# Side-chain replacements in a nanobody against the MGS-like domain of carbamoyl phosphate synthase

The target was the MGS-like domain of the carbamoyl phosphate synthase large chain from Streptococcus pneumoniae serotype 4.

Target sequence: LHLPTFGNVVFTIADDAKEEALNLARRFQNIGYGILATEGTAAFFASHGLQAQPVGKIGDDDKDIPSFVRKGRIQAIINTVGTKRTADEDGEQIRRSAIEHGVPLFTALDTANAMLKVLESRSFVTEAI

Starting nanobody, numbered sequentially along the chain: QVQLQESGGGLVQAGGSLRLSCTTSGFTNDDYTLSWFRQAPGEEREFVGAIILYNGKAYYADSVKGRFTISRDNAKNTFYLQMNSLKTEDTAVYYCAARDYNTRLGPPKLYWGQGTQVTVSS

Structure prediction before any mutation:
Amino acid sequence: LHLPTFGNVVFTIADDAKEEALNLARRFQNIGYGILATEGTAAFFASHGLQAQPVGKIGDDDKDIPSFVRKGRIQAIINTVGTKRTADEDGEQIRRSAIEHGVPLFTALDTANAMLKVLESRSFVTEAI
Amino acid sequence: QVQLQESGGGLVQAGGSLRLSCTTSGFTNDDYTLSWFRQAPGEEREFVGAIILYNGKAYYADSVKGRFTISRDNAKNTFYLQMNSLKTEDTAVYYCAARDYNTRLGPPKLYWGQGTQVTVSS
Repeated sequence: LHLPTFGNVVFTIADDAKEEALNLARRFQNIGYGILATEGTAAFFASHGLQAQPVGKIGDDDKDIPSFVRKGRIQAIINTVGTKRTADEDGEQIRRSAIEHGVPLFTALDTANAMLKVLESRSFVTEAI
Repeated sequence: QVQLQESGGGLVQAGGSLRLSCTTSGFTNDDYTLSWFRQAPGEEREFVGAIILYNGKAYYADSVKGRFTISRDNAKNTFYLQMNSLKTEDTAVYYCAARDYNTRLGPPKLYWGQGTQVTVSS
């Protein structure tokens, strides 16, 4: 699994996982990633002091997640599914877009956390100038 | 080069209002998000709210939602933080910032202004 060393990470997180995801999002931002999120996730992050740019779900806006993926702006997607799935049917299309464009997709926060720990260790080594 | 400069800070009574301005220049695309942060003495910089350049939508931290409003004047390259119903806990240095989300091969750049002091007296 190859996560790039910089870029943007998209969070689309079920309600029951948003607190754990907030911790991950802060840590990604601390090492230099931009944080994007679906509107509900972005609102949760903002309510806890984290800037995350809201992005449209699947739609006719050229600024939705599939459009950002196609334009090379998204380096990883962190997507969890909650117990209420109907509002998150866009998750399937987001996952399909990630597969089509080779964007790393994390559907478990533990896996994302493990990769983030590796990235964090490399970030401390690179500061010289 | 993106540049940002805040103005409009000052002393205001609790319950009062104040409007901050951030003059901007150097944007090379429409994927920037313009934001306000604040920092009280001895604390870390805290997100206040932001406005997305391409669509004008704004979003806020819960601590200011309903009291603060962000708006933008494209003709003047300026965005604003309107602060109403101010509380003493709103006392801080306020910074405007811009984050460039159009970073296909590089880290999203975050640009800062120099800050403007807001003091809310009781």

All structures and outcomes here came from computational predictions, and no affinity was measured.

## Trial 1: p.Pro107Ile

Pro107, in the binder's CDR3, lay against target Phe6 and was replaced by isoleucine. The predicted effect was negative. The variant could not be placed reliably on the target, suggesting that hydrophobicity alone was not enough beside this aromatic ring.

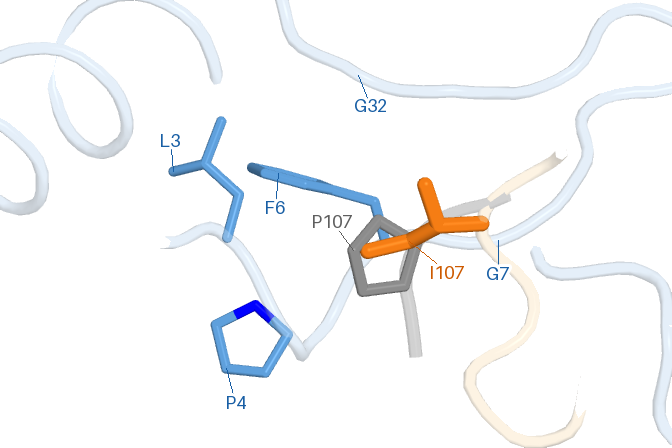
The p.Pro107Ile site, with the old side chain in gray, the new one in orange, and target residues including Phe6 and Gly7 in blue. In every panel, a dashed line is a polar contact in that particular model; a bond that most other predictions lack is treated as absent in the text.

## Trial 2: p.Arg99Glu

Glutamate reversed the charge of CDR3 Arg99, which rested against target Gln29. The modelled interaction got weaker than in the starting design, and no dependable binding geometry emerged. Arginine had formed no salt bridge with the target, so the shorter reach may have mattered as much as the charge.

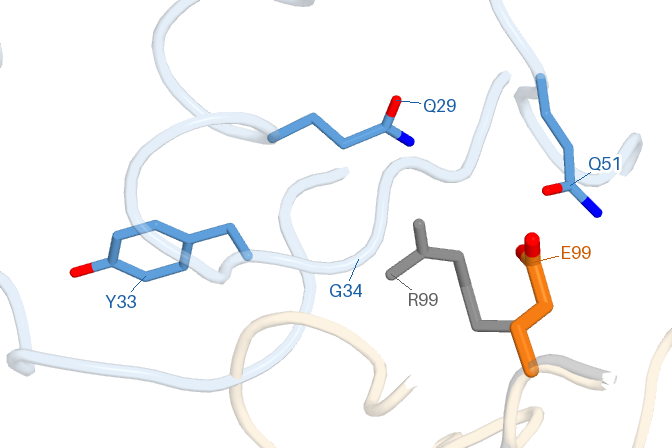
The p.Arg99Glu variant laid onto the earlier pose, near target Gln29 and Gln51.

## Trial 3: p.Tyr101Trp

Tryptophan replaced CDR3 Tyr101, which touched target Gly34, Leu36 and Gln53. The tyrosine also hydrogen-bonded to the backbone of target Ile35 and, through its own backbone, to Asn8. The result was a predicted loss, leaving the start as the running best. The binder's placement became uncertain, perhaps because the larger indole fitted poorly against the target's strands.

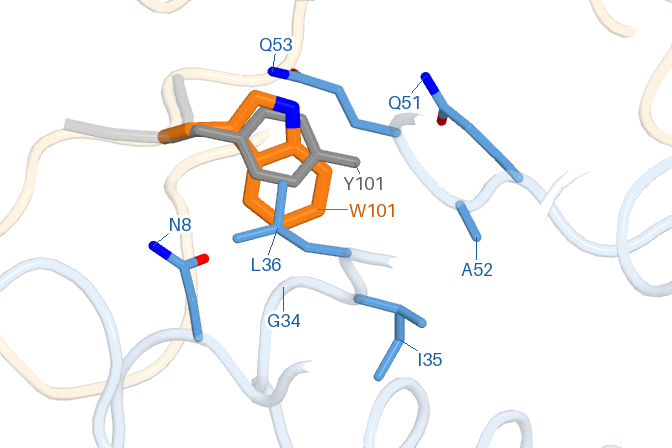
The p.Tyr101Trp variant on the earlier pose, with target Asn8, Gly34, Ile35, Leu36 and Gln53.

## Trial 4: p.Thr33Gln

Thr33 in CDR1, which hydrogen-bonded to target Gln53, became glutamine. This replacement was predicted to stabilize the complex and was carried forward.

Gln33 lay against target Gln51 and Gln53 and hydrogen-bonded to Gln51 and the backbone of Ala52. Its longer side chain, ending in an amide that can both donate and accept hydrogen bonds, probably reached partners that threonine could not.

Other binder contacts shifted too. Tyr59 gave up its packing and hydrogen bond with target Ala52 and met Ala43, Ile52 lost touch with target Gln53, and Asp62 gained a backbone-to-backbone hydrogen bond with target Ser47.

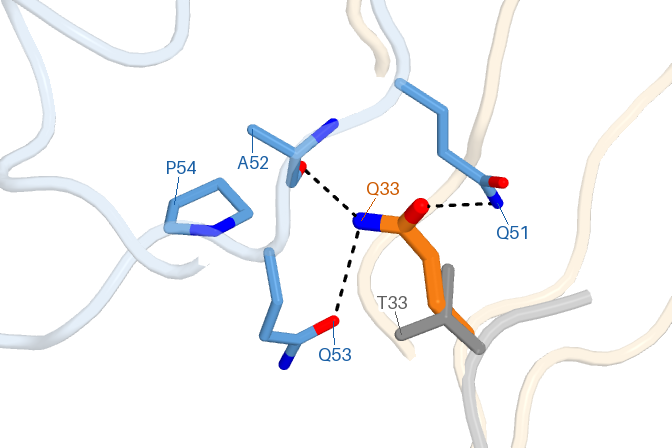
The p.Thr33Gln replacement beside target Gln51, Ala52, Gln53 and Pro54.

## Trial 5: p.Tyr101Phe

Phenylalanine removed the hydroxyl of binder Tyr101, which still touched target Gly34, Leu36 and Gln53 and bonded through its backbone to Asn8. The predicted loss against the running best was large, and no reliable arrangement was found. The hydroxyl therefore seemed important, although ring packing and a backbone bond did not explain why.

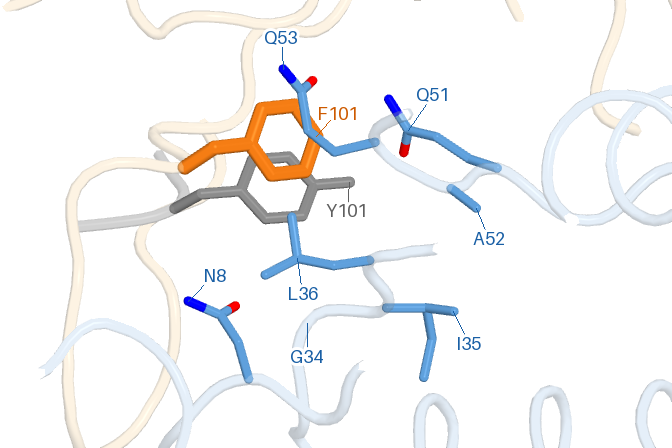
The p.Tyr101Phe variant superimposed on the earlier pose, near target Asn8, Gly34, Leu36 and Gln53.

## Trial 6: p.Leu110His

Leu110 in CDR3 had no persistent target contact and was changed to histidine. The modelled interaction got much weaker, with the binder's position left unresolved. Target contacts offered no explanation, but the leucine may have supported the loop through hydrophobic packing within the nanobody.

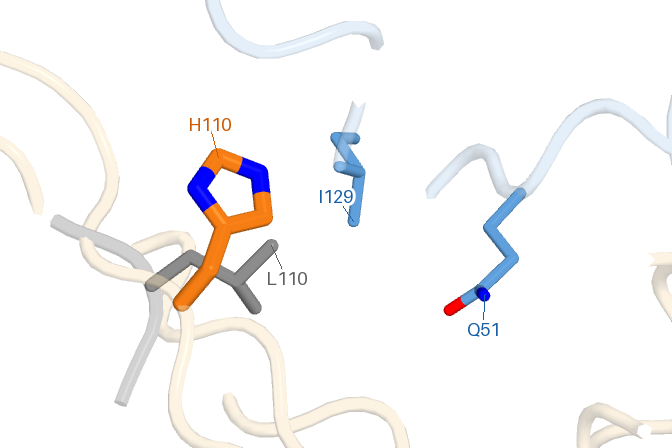
The p.Leu110His site with target Gln51 and Ile129.

## Trial 7: p.Ser35His

Histidine took the place of CDR1 Ser35, a hydrogen-bond partner of target Gln51. The predicted effect was strongly negative, and the complex had no trustworthy geometry. Binder Gln33 and Phe37 already flanked that glutamine, so an imidazole ring probably crowded a space suited to a small hydroxyl.

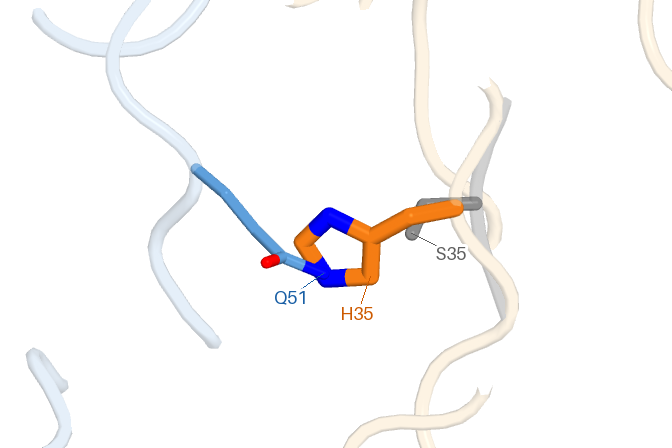
The p.Ser35His variant laid onto the earlier pose beside target Gln51.

## Trial 8: p.Pro107Glu

Binder Pro107, still against target Phe6, was exchanged for glutamate. This was predicted to destabilize the complex greatly. No convincing docked structure resulted, possibly because a carboxylate is costly to desolvate and a poor partner for an aromatic face.

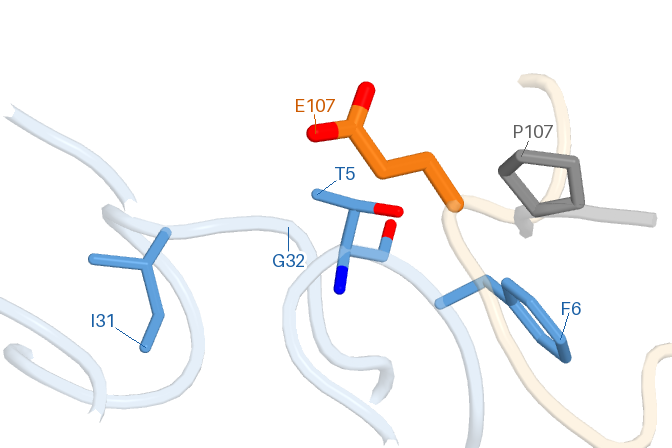
The p.Pro107Glu variant on the earlier pose, near target Thr5, Phe6, Ile31 and Gly32.

## Trial 9: p.Leu105Gly

Glycine removed the side chain of CDR3 Leu105, which had no lasting contact with the target. A large predicted gain followed, and this variant became the running best.

Gly105 only grazed target Phe6. Elsewhere, binder Pro108 picked up contact with target Tyr33, and packing against target Gln53 passed from binder Gln33 to Ile52. These modest shifts hardly accounted for the size of the gain. Glycine may have allowed a backbone turn that leucine disfavored, or removed bulk that kept the loop from settling.

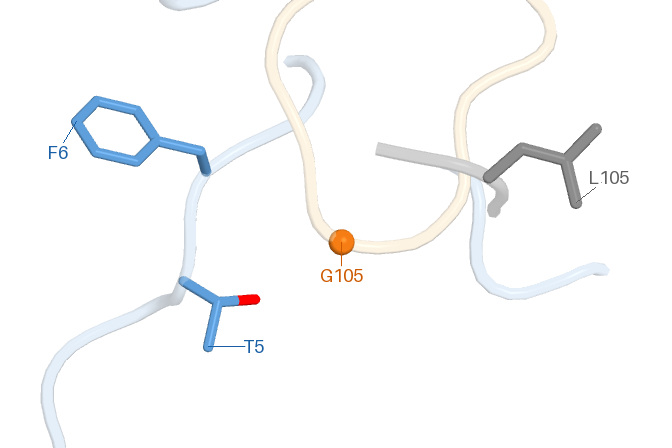
The p.Leu105Gly site near target Thr5 and Phe6, with the old binder laid onto the new pose.

## Trial 10: p.Pro108Ile

Pro108 in CDR3 sat against target Tyr33 and Gly34 and was replaced by isoleucine. The modelled interaction became far weaker, with no well-defined placement. Proline's compact ring probably fitted close to the target backbone while restraining the loop, a combination that a branched side chain would not supply.

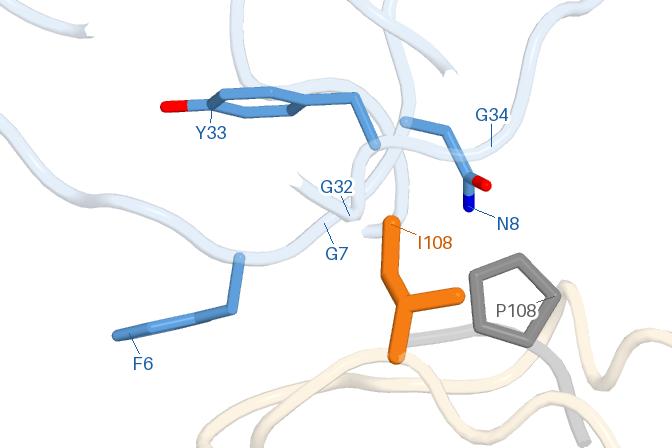
The p.Pro108Ile replacement near target Gly7, Tyr33 and Gly34.

## Trial 11: p.Tyr54Trp

Tyr54 in CDR2, which leaned on target Lys63, was enlarged to tryptophan. The predicted effect was positive, and Trp54 joined Gln33 and Gly105 in the running best. The indole kept the Lys63 contact and extended onto target Val55 and Gly56. Its broader face likely helped by covering more of this loop surface.

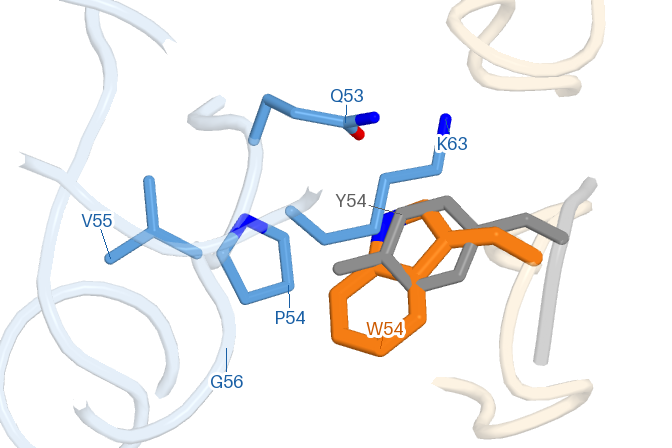
The p.Tyr54Trp replacement with target Val55, Gly56 and Lys63.

## Trial 12: p.Thr103Val

CDR3 Thr103 only brushed target Gly7, Asn8 and Arg73, and valine swapped its hydroxyl for a methyl group. The prediction was essentially unchanged, so threonine stayed. Val103 settled against target Gly7 while binder Ile52 lost contact with target Gln53. These changes may have cancelled, or both may have mattered little.

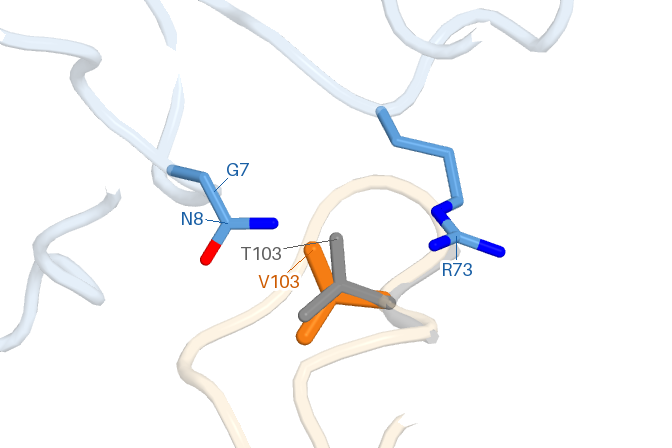
The p.Thr103Val site beside target Gly7, Asn8 and Arg73.

## Trial 13: p.Gln33Ile

Isoleucine replaced binder Gln33, which lay against target Gln51 and hydrogen-bonded to Gln51, Gln53 and the Ala52 backbone. The predicted loss was large, and the binder could no longer be positioned with confidence. An isoleucine side chain cannot make those bonds, which supported the idea that glutamine contributed through its amide.

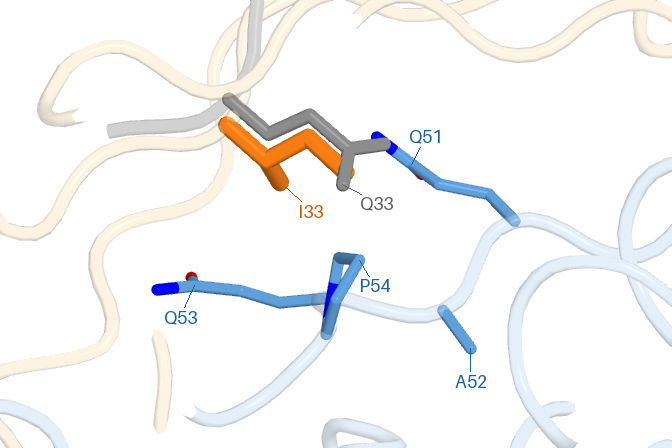
The p.Gln33Ile replacement facing target Gln51, Ala52 and Gln53.

## Trial 14: p.Pro108Arg

Arginine was substituted for binder Pro108 at its contact with target Tyr33 and Gly34. The replacement was predicted to destabilize the complex severely, and the binding mode was left uncertain. A long, charged side chain was probably hard to accommodate so close to the target, and proline's backbone restraint was also gone.

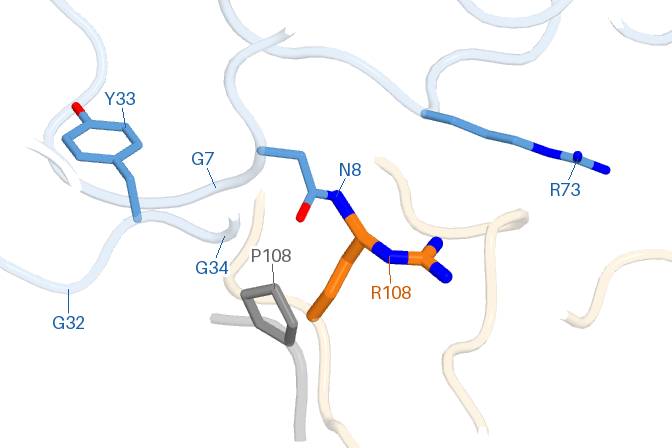
The p.Pro108Arg site with target Tyr33, Gly34 and Arg73.

## Trial 15: p.Pro108Asn

The same proline, resting on target Tyr33 and Gly34, was changed to asparagine. The modelled interaction got weaker, though less drastically than with isoleucine or arginine.

Asn108 kept the Gly34 contact and formed a backbone-to-backbone hydrogen bond with target Gly32, but no longer lay against Tyr33. Binder Ile52 also lost target Gln53, and binder Asn102 lost its hydrogen bond to target Arg73. The new bond apparently did not repay the loss of proline's shape.

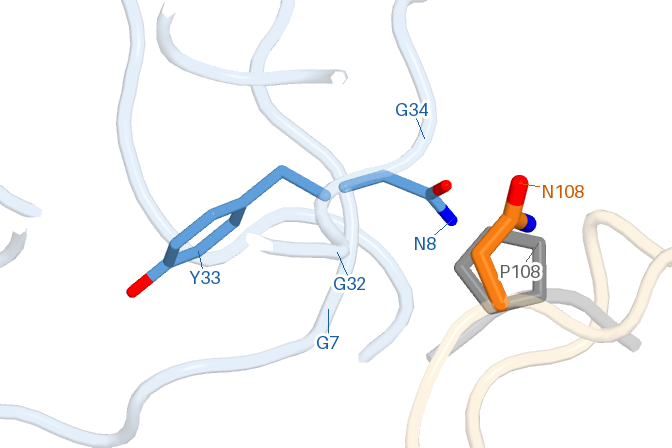
The p.Pro108Asn replacement near target Gly32, Tyr33 and Gly34.

## Trial 16: p.Pro107Arg

Binder Pro107, the partner of target Phe6, became arginine. The predicted effect was neutral, and the running best kept proline.

Arg107 maintained the Phe6 contact, and binder Gly106 gained a backbone-to-backbone hydrogen bond with target Gly7. Arginine's flexible chain and flat, positive tip can lie against an aromatic ring, which may explain why it was tolerated. Isoleucine and glutamate had been tried before Gly105 was introduced, however, so the comparison was imperfect.

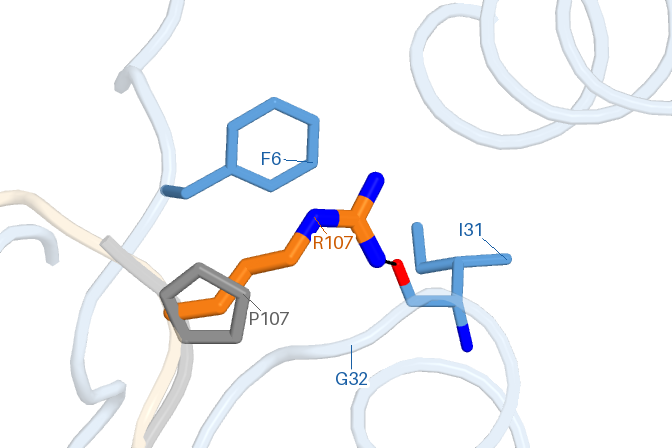
The p.Pro107Arg replacement with target Phe6, Ile31 and Gly32.

## The overall best: p.Thr33Gln, p.Tyr54Trp and p.Leu105Gly

Together, the three retained replacements gave a large predicted gain over the start.

Final sequence: QVQLQESGGGLVQAGGSLRLSCTTSGFTNDDYQLSWFRQAPGEEREFVGAIILWNGKAYYADSVKGRFTISRDNAKNTFYLQMNSLKTEDTAVYYCAARDYNTRGGPPKLYWGQGTQVTVSS

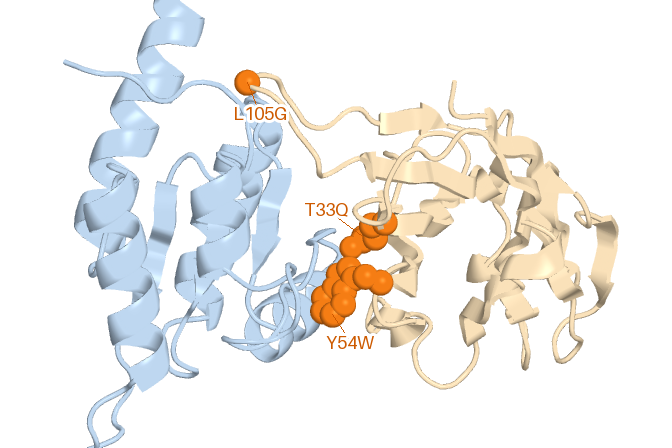
The whole final complex, with the target pale blue, the binder pale orange, and side chains that differ from the start as orange spheres.

## What this target wants from a binder

The predictions favored a polar network around target Gln51 to Gln53. In the final model, binder Gln33, Ser35 and Arg99 all hydrogen-bonded to Gln51, with framework Phe37 and Phe47 packed around it. An amide at 33, a small side chain at 35 and arginine at 99 were preferred over a hydrophobe, a ring and an acid, respectively.

A broad aromatic at binder position 54 suited target Val55, Gly56 and Lys63. The model also had salt bridges from binder Asp30 and Asp31 to target Lys63, from Asp31 to target Arg73, and from Lys57 to target Glu39, although no trial tested them.

In CDR3, the predictions favored tyrosine at 101 over phenylalanine or tryptophan, along with glycine at 105, proline at 108 and leucine at 110. Position 103 accepted threonine or valine. Position 107 accepted proline or arginine, while isoleucine and glutamate were choices to avoid. Loop residues without steady target contacts could not be assumed neutral, since replacements at 105 and 110 had large predicted effects in opposite directions.